Student: The target is a DNA-binding MarR family transcriptional regulator from Actinomycetota.

Target sequence: MEAVADTLELLRRASLVVASIEDALAGTDLTVDRWRALACIESSPGCSMSDVIDALVIPSTSATRIVDFLVEIGAIFRTVSPRDRRRTTLRLSSHGQALLRDVEPTIVGAIGVKPQSVSPL

Starting antibody Fv: VH: QVQLKESGPGLVAPSQSLSITCTVSGLPLSEIFLNWVRQPPGKGLEWLGMIGLRGYAAYNSTLKSRLSISKDNSKSQIFLKMNSLQTIDDARYYCVRSDFEEGYLDYWGQGTLVTVSA VL: QAVVTQESALTTSPGETVTLTCRSSTGAIRDGHLANWVQEKPDHLFTGLIGATSNRLPGVPARFSGSLIGDKAALTITGAQTEDEAIYFCALDRLLSWVFGGGTKLTVL

Predicted starting complex, target first:
């Protein structure tokens, strides 16, 4: 009973945070998941598509569409791994870094979280 | 090695539409990012929009309702269309490459002059 | 919408060092904000000088350098020459757009 109620409250709070971030990103070319993908790639340069799927907890088809759009607008680019030619890795472009910096104050304001050095999970 | 050349109508009647073509040489159009920029006589530069690798276009928000940007990779051409021209649209129109990987506005066309006159 | 502000005009002499500045209305220009500098010479000749705040484009003379000074982007010409008389535009990569400053007219006497 208490575990179910706690889970429902967590889901409610997560939904409210997503809605706040979507409102903050309104008028930009970024959705919450596009922003999450950029942030993931920034923190793990040279990550794979599998790393993005795992980090965002999304279907592979969704990850492909998100990454394809970010490549389309020049925010990220694909490289071939020197160690495995069949493996594609992802890096932020200078433009992708600028996009993250441009939206960061708005996102921080929307969720009220200070951008301090807190260990990510 | 990259060259950009704009071609436009020169003179346009008020309330009519403008169509400008930028022809790209030296690199495949599918691998580069292009912008439209204009300079009214005696004034500064105004960004109009950009086009992505597969045709996604972003526009200056104040002009968005009048603008359309498209491209034809097989012809190495990018197109600007602007509707409902008035004299405030008098300008030299440029296509400009963005190198988003390195963060440059590096190659500029010569520009094409557009005059809106009755 | 962001407004990019530059000095309207500056005057220098051959051999002098001059610095042009670029400020954004939305806040301080940081390393991750991409500032570009573009030169306009007579007959509408535009040449890119600096990208990514500090990277000199190929073929640009070494006397041109880009940097951050406080909250602003800066273009410095060390040892100005008479041919540097031009209008200099700052441009910021902002979301999917470029925001241009009003331009600084540099006179070299």
């Amino acid at each position: 009973m208490e575990a179910v109620a706690d889970t429902l409250e967590l889901l409610r709070r997560a939904s409210l945070v997503v809605a706040s971030i979507e409102d903050a990103l309104a008028g930009t070319d970024l959705t919450v998941d596009r922003w999450r993908a950029l942030a993931c790639i920034e923190s793990s340069p040279g990550c794979s598509m599998s790393d993005v799927i795992d980090a965002l907890v999304i279907p592979s088809t969704s990850a492909t569409r998100i990454v394809d759009f970010l490549v389309e607008i020049g925010a990220i680019f694909r490289t071939v791994s020197p160690r495995d030619r069949r493996r594609t890795t992802l890096r932020l472009s200078s433009h992708g870094q600028a996009l993250l910096r441009d939206v960061e104050p708005t996102i921080v304001g929307a969720i009220g979280v200070k951008p301090q050095s807190v260990s990510p999970l | 090695q990259v060259q950009l050349k704009e071609s436009g109508p020169g003179l346009v009647a008020p309330s009519q539409s403008l169509s400008i073509t930028c022809t790209v040489s030296g690199l495949p159009l599918s691998e580069i990012f292009l912008n439209w920029v204009r300079q009214p006589p005696g004034k500064g530069l105004e960004w109009l929009g950009m086009i992505g690798l597969r045709g996604y276009a972003a526009y200056n928000s104040t002009l968005k309702s009048r603008l359309s940007i498209s491209k034809d990779n097989s012809k190495s051409q990018i197109f600007l269309k602007m509707n409902s021209l008035q004299t405030i649209d008098d300008a030299r129109y440029y296509c400009v490459r963005s190198d988003f990987e390195e963060g440059y506005l590096d190659y500029w066309g010569q520009g094409t002059l557009v005059t809106v006159s009755a | 919408q962001a407004v990019v502000t530059q000095e309207s005009a500056l005057t220098t002499s051959p051999g002098e060092t001059v610095t042009l500045t670029c400020r954004s209305s939305t806040g301080a220009i940081r390393d991750g904000h991409l500032a570009n500098w573009v030169q306009e010479k007579p007959d509408h000749l535009f040449t890119g000088l600096i990208g990514a705040t500090s990277n000199r484009l190929p073929g640009v003379p070494a006397r041109f350098s880009g940097s951050l000074i406080g909250d602003k982007a800066a273009l410095t010409i060390t040892g100005a020459q008479t041919e540097d008389e031009a209008i200099y535009f700052c441009a910021l990569d902002r979301l999917l757009s470029w925001v241009f400053g009003g331009g600084t007219k540099l006179t070299v006497l």

Tutor: Every structure and outcome here is predicted, and none is measured.

Student: Numbering each chain sequentially, the first round makes VH E101D. The glutamate rests against target F77, forms a salt bridge with R91 and hydrogen-bonds to S94 through its backbone. Is this substitution favourable?

Tutor: Yes, it is predicted to be favourable, and the variant becomes the current lead. Aspartate keeps all those contacts, so they don't explain the gain. Perhaps the shorter acid gives up less flexibility when pairing with target R91.

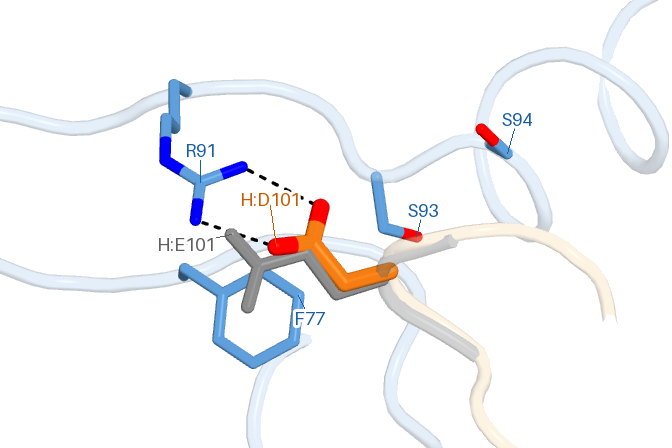
VH E101D beside target F77, R91, S93 and S94, with the old side chain gray, the new one orange and target residues blue. The close-ups each come from a single predicted structure, whose polar contacts are dashed; the text counts only contacts that most of the models share.

Student: Next come VH R54K, Y56I and D101F. R54 contacts target E72; Y56 lies against target D29, F69, E72 and I73, hydrogen-bonding to D29; and D101 pairs with target R91. Is this a downgrade?

Tutor: Yes, a large predicted downgrade, so the current lead stays. No reliable binding geometry emerges. Losing both the tyrosine's broad contact and the salt bridge is a plausible cause.

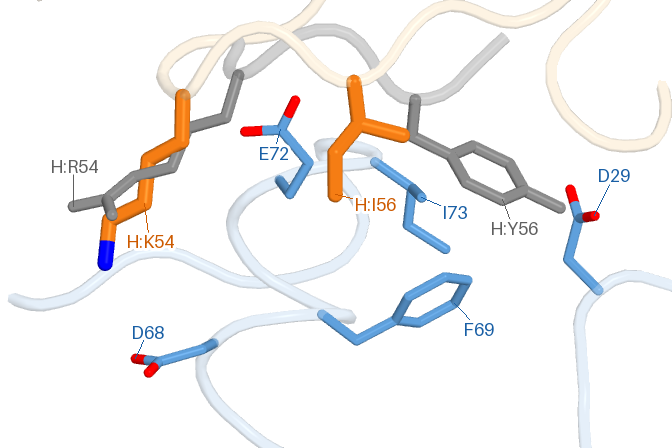
VH Y56I and R54K near target D29, F69, E72 and I73.

Student: What about VH F100Q and E102K with VL D93N? F100 lies against target G74 and H95, E102 grazes target S94, and D93 hydrogen-bonds to target H95. Is the candidate stronger or weaker?

Tutor: Stronger, the predictions suggest, and all three substitutions carry forward. VH Q100 keeps the packing and adds a hydrogen bond to the backbone of target I73, which a phenyl ring cannot offer. That may outweigh two losses: VL N93 only brushes target H95, and VL R94 gives up its salt bridge with target D102. No single substitution can be credited.

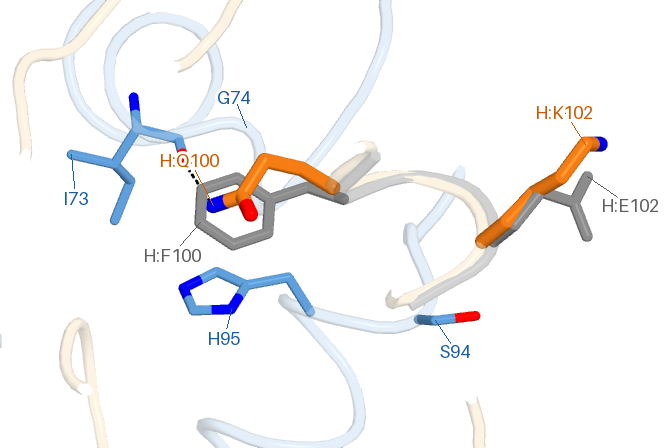
VH F100Q and E102K beside target I73, G74, S94 and H95.

Student: Consider VH G52V and Y56V with VL L34K. G52 skims target E72, Y56 covers the patch around target F69, and L34 meets target S94 and A98. Do they raise, lower or preserve binding?

Tutor: They lower predicted binding sharply and are dropped. The complex is too uncertain to read, but valine has neither tyrosine's reach nor its hydroxyl, and it may crowd the space glycine leaves.

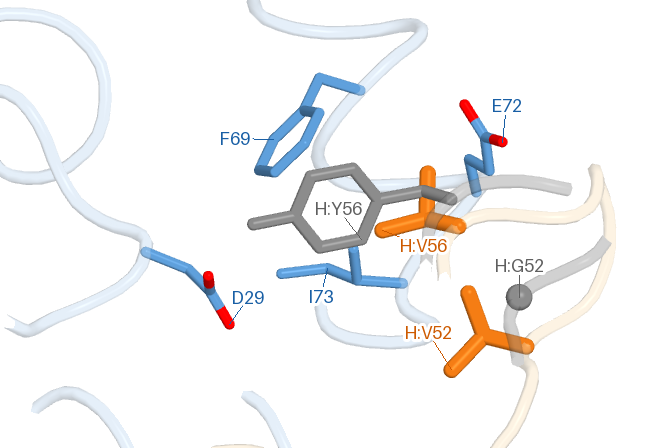
VH Y56V and G52V with target D29, F69, E72 and I73.

Student: The next round combines VH Q100M and D101G with VL L34R. Q100 bonds to the backbone of target I73, D101 pairs with target R91, and L34 touches target S94 and A98. What is the net effect?

Tutor: A large net loss in computed binding, leaving the current lead in place. There is no trustworthy pose, though removing both the amide and the acid probably undermines CDR-H3's polar contacts.

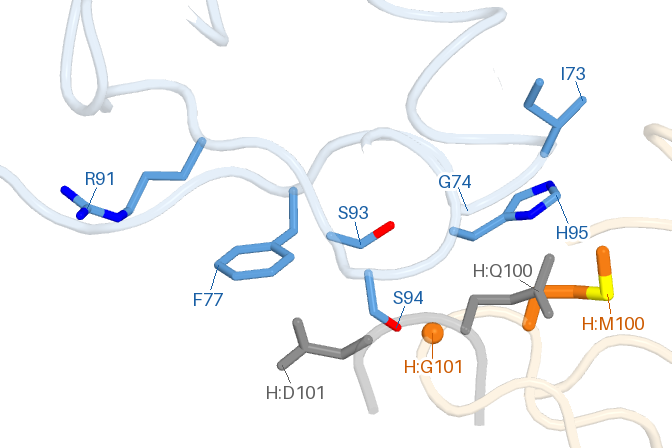
VH Q100M and D101G near target I73, F77, R91, S94 and H95.

Student: Take VH F33I, Q100F and K102Q. F33 sits on target I73 and G74, Q100 has its hydrogen bond to target I73, and K102 grazes target S94. Is that a favourable change?

Tutor: No, it is modelled as unfavourable and is not kept. VH I33 reaches target I73 but not G74, and VH F100 loses the bond to target I73, although VL R94 regains its salt bridge. This fits a preference for glutamine at VH 100, without isolating it.

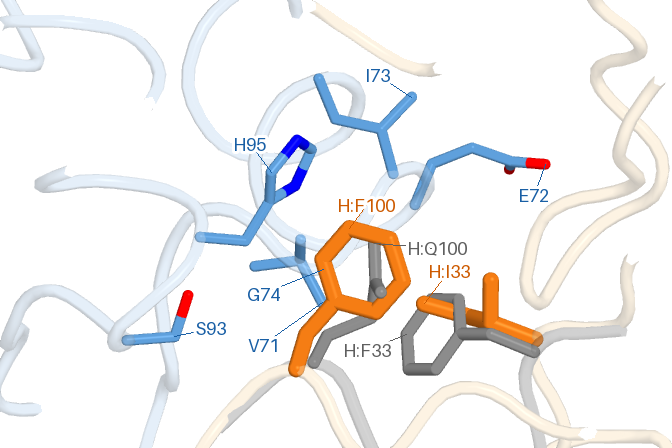
VH Q100F and F33I beside target E72, I73, G74 and H95.

Student: Now VH K102D and G103V come with VL L96F. Both VH residues only brush target S94, while L96 nestles against target D29, I73 and H95. Should this count as a downgrade?

Tutor: Yes, a severe one in the predictions, so the current lead stands. The binder cannot be placed with confidence. Valine may restrict a loop that needs glycine's flexibility, or phenylalanine may fit poorly in leucine's place.

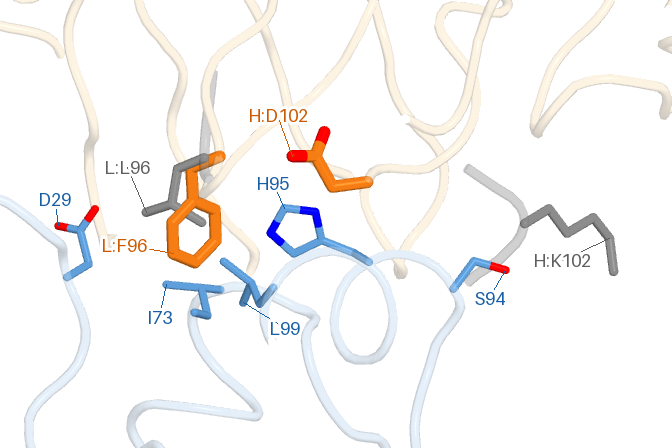
VL L96F and VH K102D, laid onto the earlier design's pose, near target D29, I73, S94, H95 and L99.

Student: Another round has VH F33L and L53I with VL L95E. F33 contacts target I73 and G74, L53 meets target V71 and E72, and L95 lies against target T28, L99 and D102. Stronger or weaker?

Tutor: Much weaker, by prediction, and it is set aside. Without a dependable structure I can only infer a cause: glutamate would bring negative charge to a partly hydrophobic patch beside the acidic target D102.

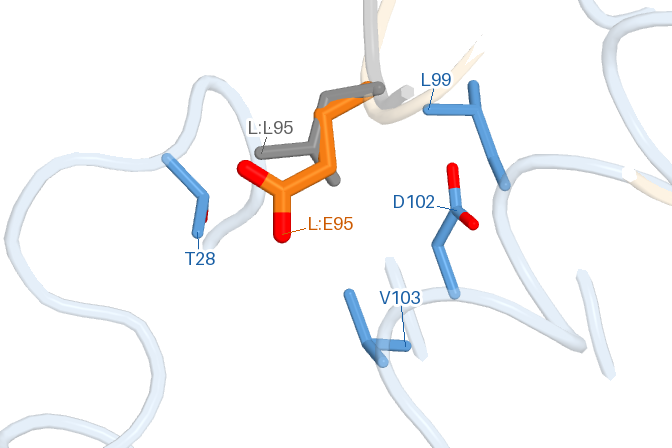
VL L95E, laid onto the earlier design's pose, with target T28, L99, D102 and V103.

Student: Consider VH G52N with VL L34T and N93A. G52 skims target E72, L34 rests on target S94 and A98, and N93 lightly touches target H95, A98 and D102. Does binding rise, fall or hold?

Tutor: Predicted binding falls steeply, and none is retained. No clear pose emerges, and the modest old contacts don't explain so large a drop. These residues may help shape their loops.

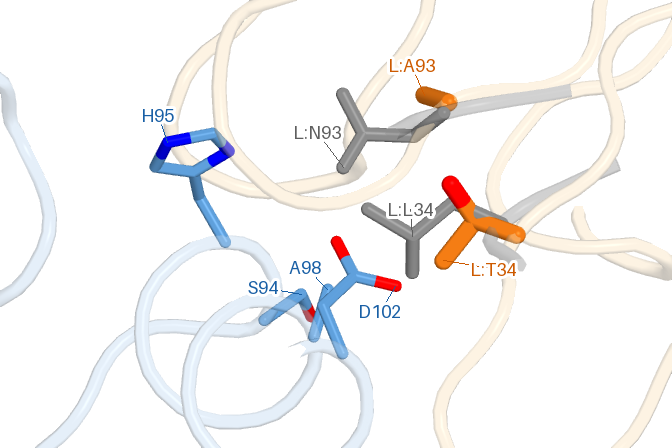
VL L34T and N93A, laid onto the earlier design's pose, near target S94, H95, A98 and D102.

Student: What is the net effect of VH G52R and Y56W with VL L96F? G52 borders target E72, Y56 spans target D29, F69, E72 and I73, and L96 contacts target D29, I73 and H95.

Tutor: A heavy net loss in modelled binding, so the current lead remains. VH R52 gains a salt bridge with target D29, and VL F96 meets target I73, H95 and L99. However, VH W56 keeps only target F69, and VH L53 and G55 lose backbone bonds to target E72. The added bulk probably displaces CDR-H2.

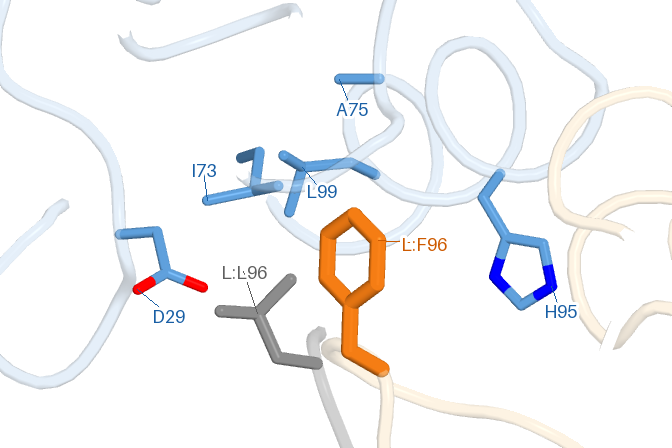
VL L96F among target D29, I73, A75, H95 and L99.

Student: Next is VH A58I with VL G32S and S97R. A58 just reaches target D29, G32 grazes target A98, and S97 has no consistent target contact. Is the change favourable?

Tutor: Yes, the prediction is favourable, and this becomes the current lead. VH I58 presses against target D29, VL R97 forms a salt bridge with it, and VL S32 meets target A98 and R101. VL R94 also bonds to the backbone of target D102, while VL L95 and L96 shed some packing. Engaging underused positions probably helps, though their contributions cannot be separated.

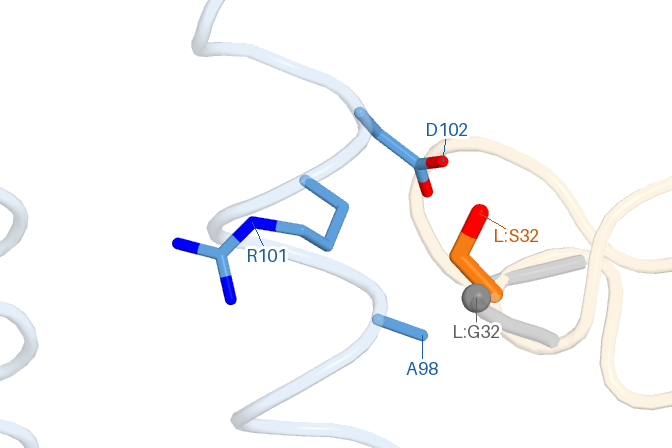
VL G32S beside target A98, R101 and D102.

Student: Then come VH L53N, VL L96W and VL W98I. L53 lies on target V71 and E72, L96 now on target I73, H95 and L99, and W98 on target H95. Is this variant a downgrade?

Tutor: Yes, a major computed downgrade, and it is discarded. Its placement is uncertain. Tryptophan may be too big at VL 96, while the other substitutions remove hydrophobic surface.

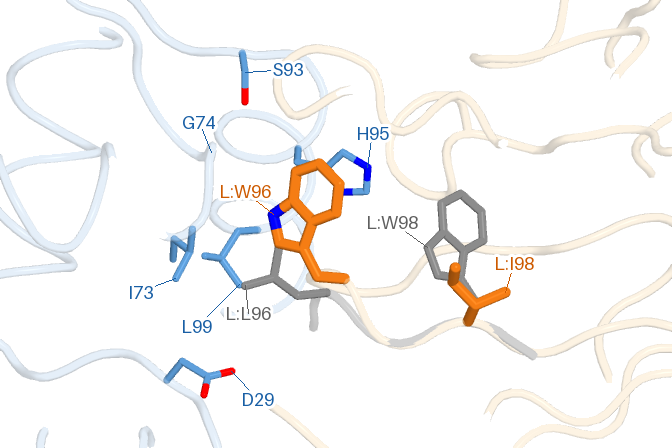
VL L96W and W98I, laid onto the earlier design's pose, near target D29, I73, H95 and L99.

Student: Would VH L53I, G55L and K102P make a stronger or weaker candidate? L53 contacts target V71 and E72, G55's backbone bonds to target E72, and K102 skims target S94.

Tutor: Far weaker, it appears from the prediction, so the current lead is unchanged. VH I53 and L55 keep those contacts, VH P102 settles against target G74 and H95, and VH D101 gains bonds to target S94. But VH Q100 loses target G74 and its bond to I73, and VH R54 loses its backbone bond to target E72. Proline may reshape CDR-H3 at the glutamine's expense.

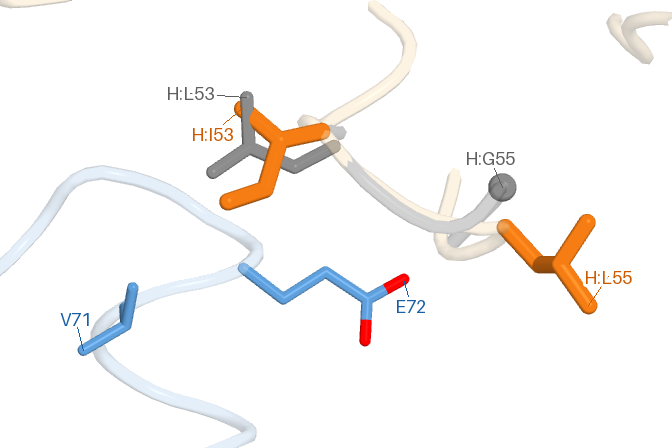
VH L53I and G55L with target V71 and E72.

Student: Consider VL L34I, where the leucine touches target S94, H95 and A98. Does it raise, lower or preserve binding?

Tutor: It roughly preserves predicted binding, and the current lead keeps leucine. Isoleucine holds target H95 and A98 but loses S94, suggesting that this particular contact matters little.

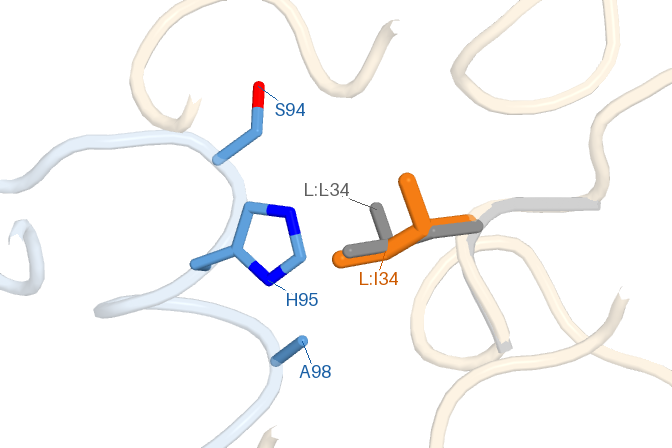
VL L34I beside target S94, H95 and A98.

Student: Which design comes out best overall?

Tutor: The one from round eleven, predicted to be far better than the start. It carries VH A58I, F100Q, E101D and E102K, plus VL G32S, D93N and S97R.

Its sequence: VH: QVQLKESGPGLVAPSQSLSITCTVSGLPLSEIFLNWVRQPPGKGLEWLGMIGLRGYAIYNSTLKSRLSISKDNSKSQIFLKMNSLQTIDDARYYCVRSDQDKGYLDYWGQGTLVTVSA VL: QAVVTQESALTTSPGETVTLTCRSSTGAIRDSHLANWVQEKPDHLFTGLIGATSNRLPGVPARFSGSLIGDKAALTITGAQTEDEAIYFCALNRLLRWVFGGGTKLTVL

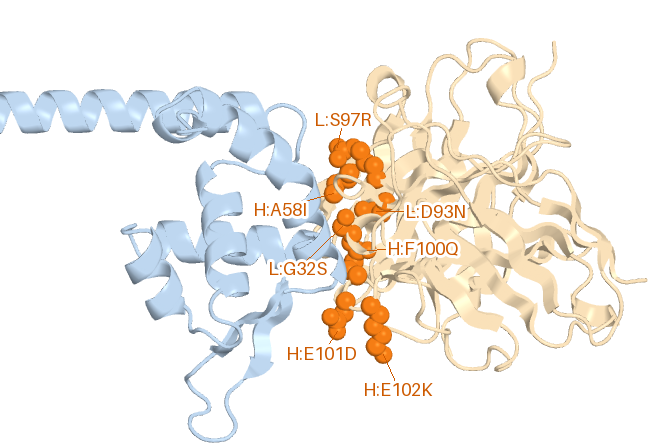
The whole final complex, with the target pale blue, the binder pale orange and side chains that differ from the start as orange spheres.

Student: So what does this target want from a binder?

Tutor: In VH, the predictions favour a CDR-H2 backbone that hydrogen-bonds to target E72, with tyrosine at 56 spanning target D29, F69 and I73, and phenylalanine at 33 over target I73 and G74. They favour an amide at VH 100 for the backbone of target I73, and a short acid at VH 101 for target R91, the only gain traced to a single substitution.

In VL, they favour aliphatic side chains at 34, 95 and 96 along the target helix from S94 to D102, with serine at VL 32 nearby. Around target D29, they favour arginine at VL 97 together with isoleucine at VH 58.

They argue against enlarging VH G52, replacing VH Y56, removing the acid at VH 101, or placing proline at VH 102, an acid at VL 95 or an aromatic at VL 96. Each warning comes from combined substitutions, so individual blame remains uncertain.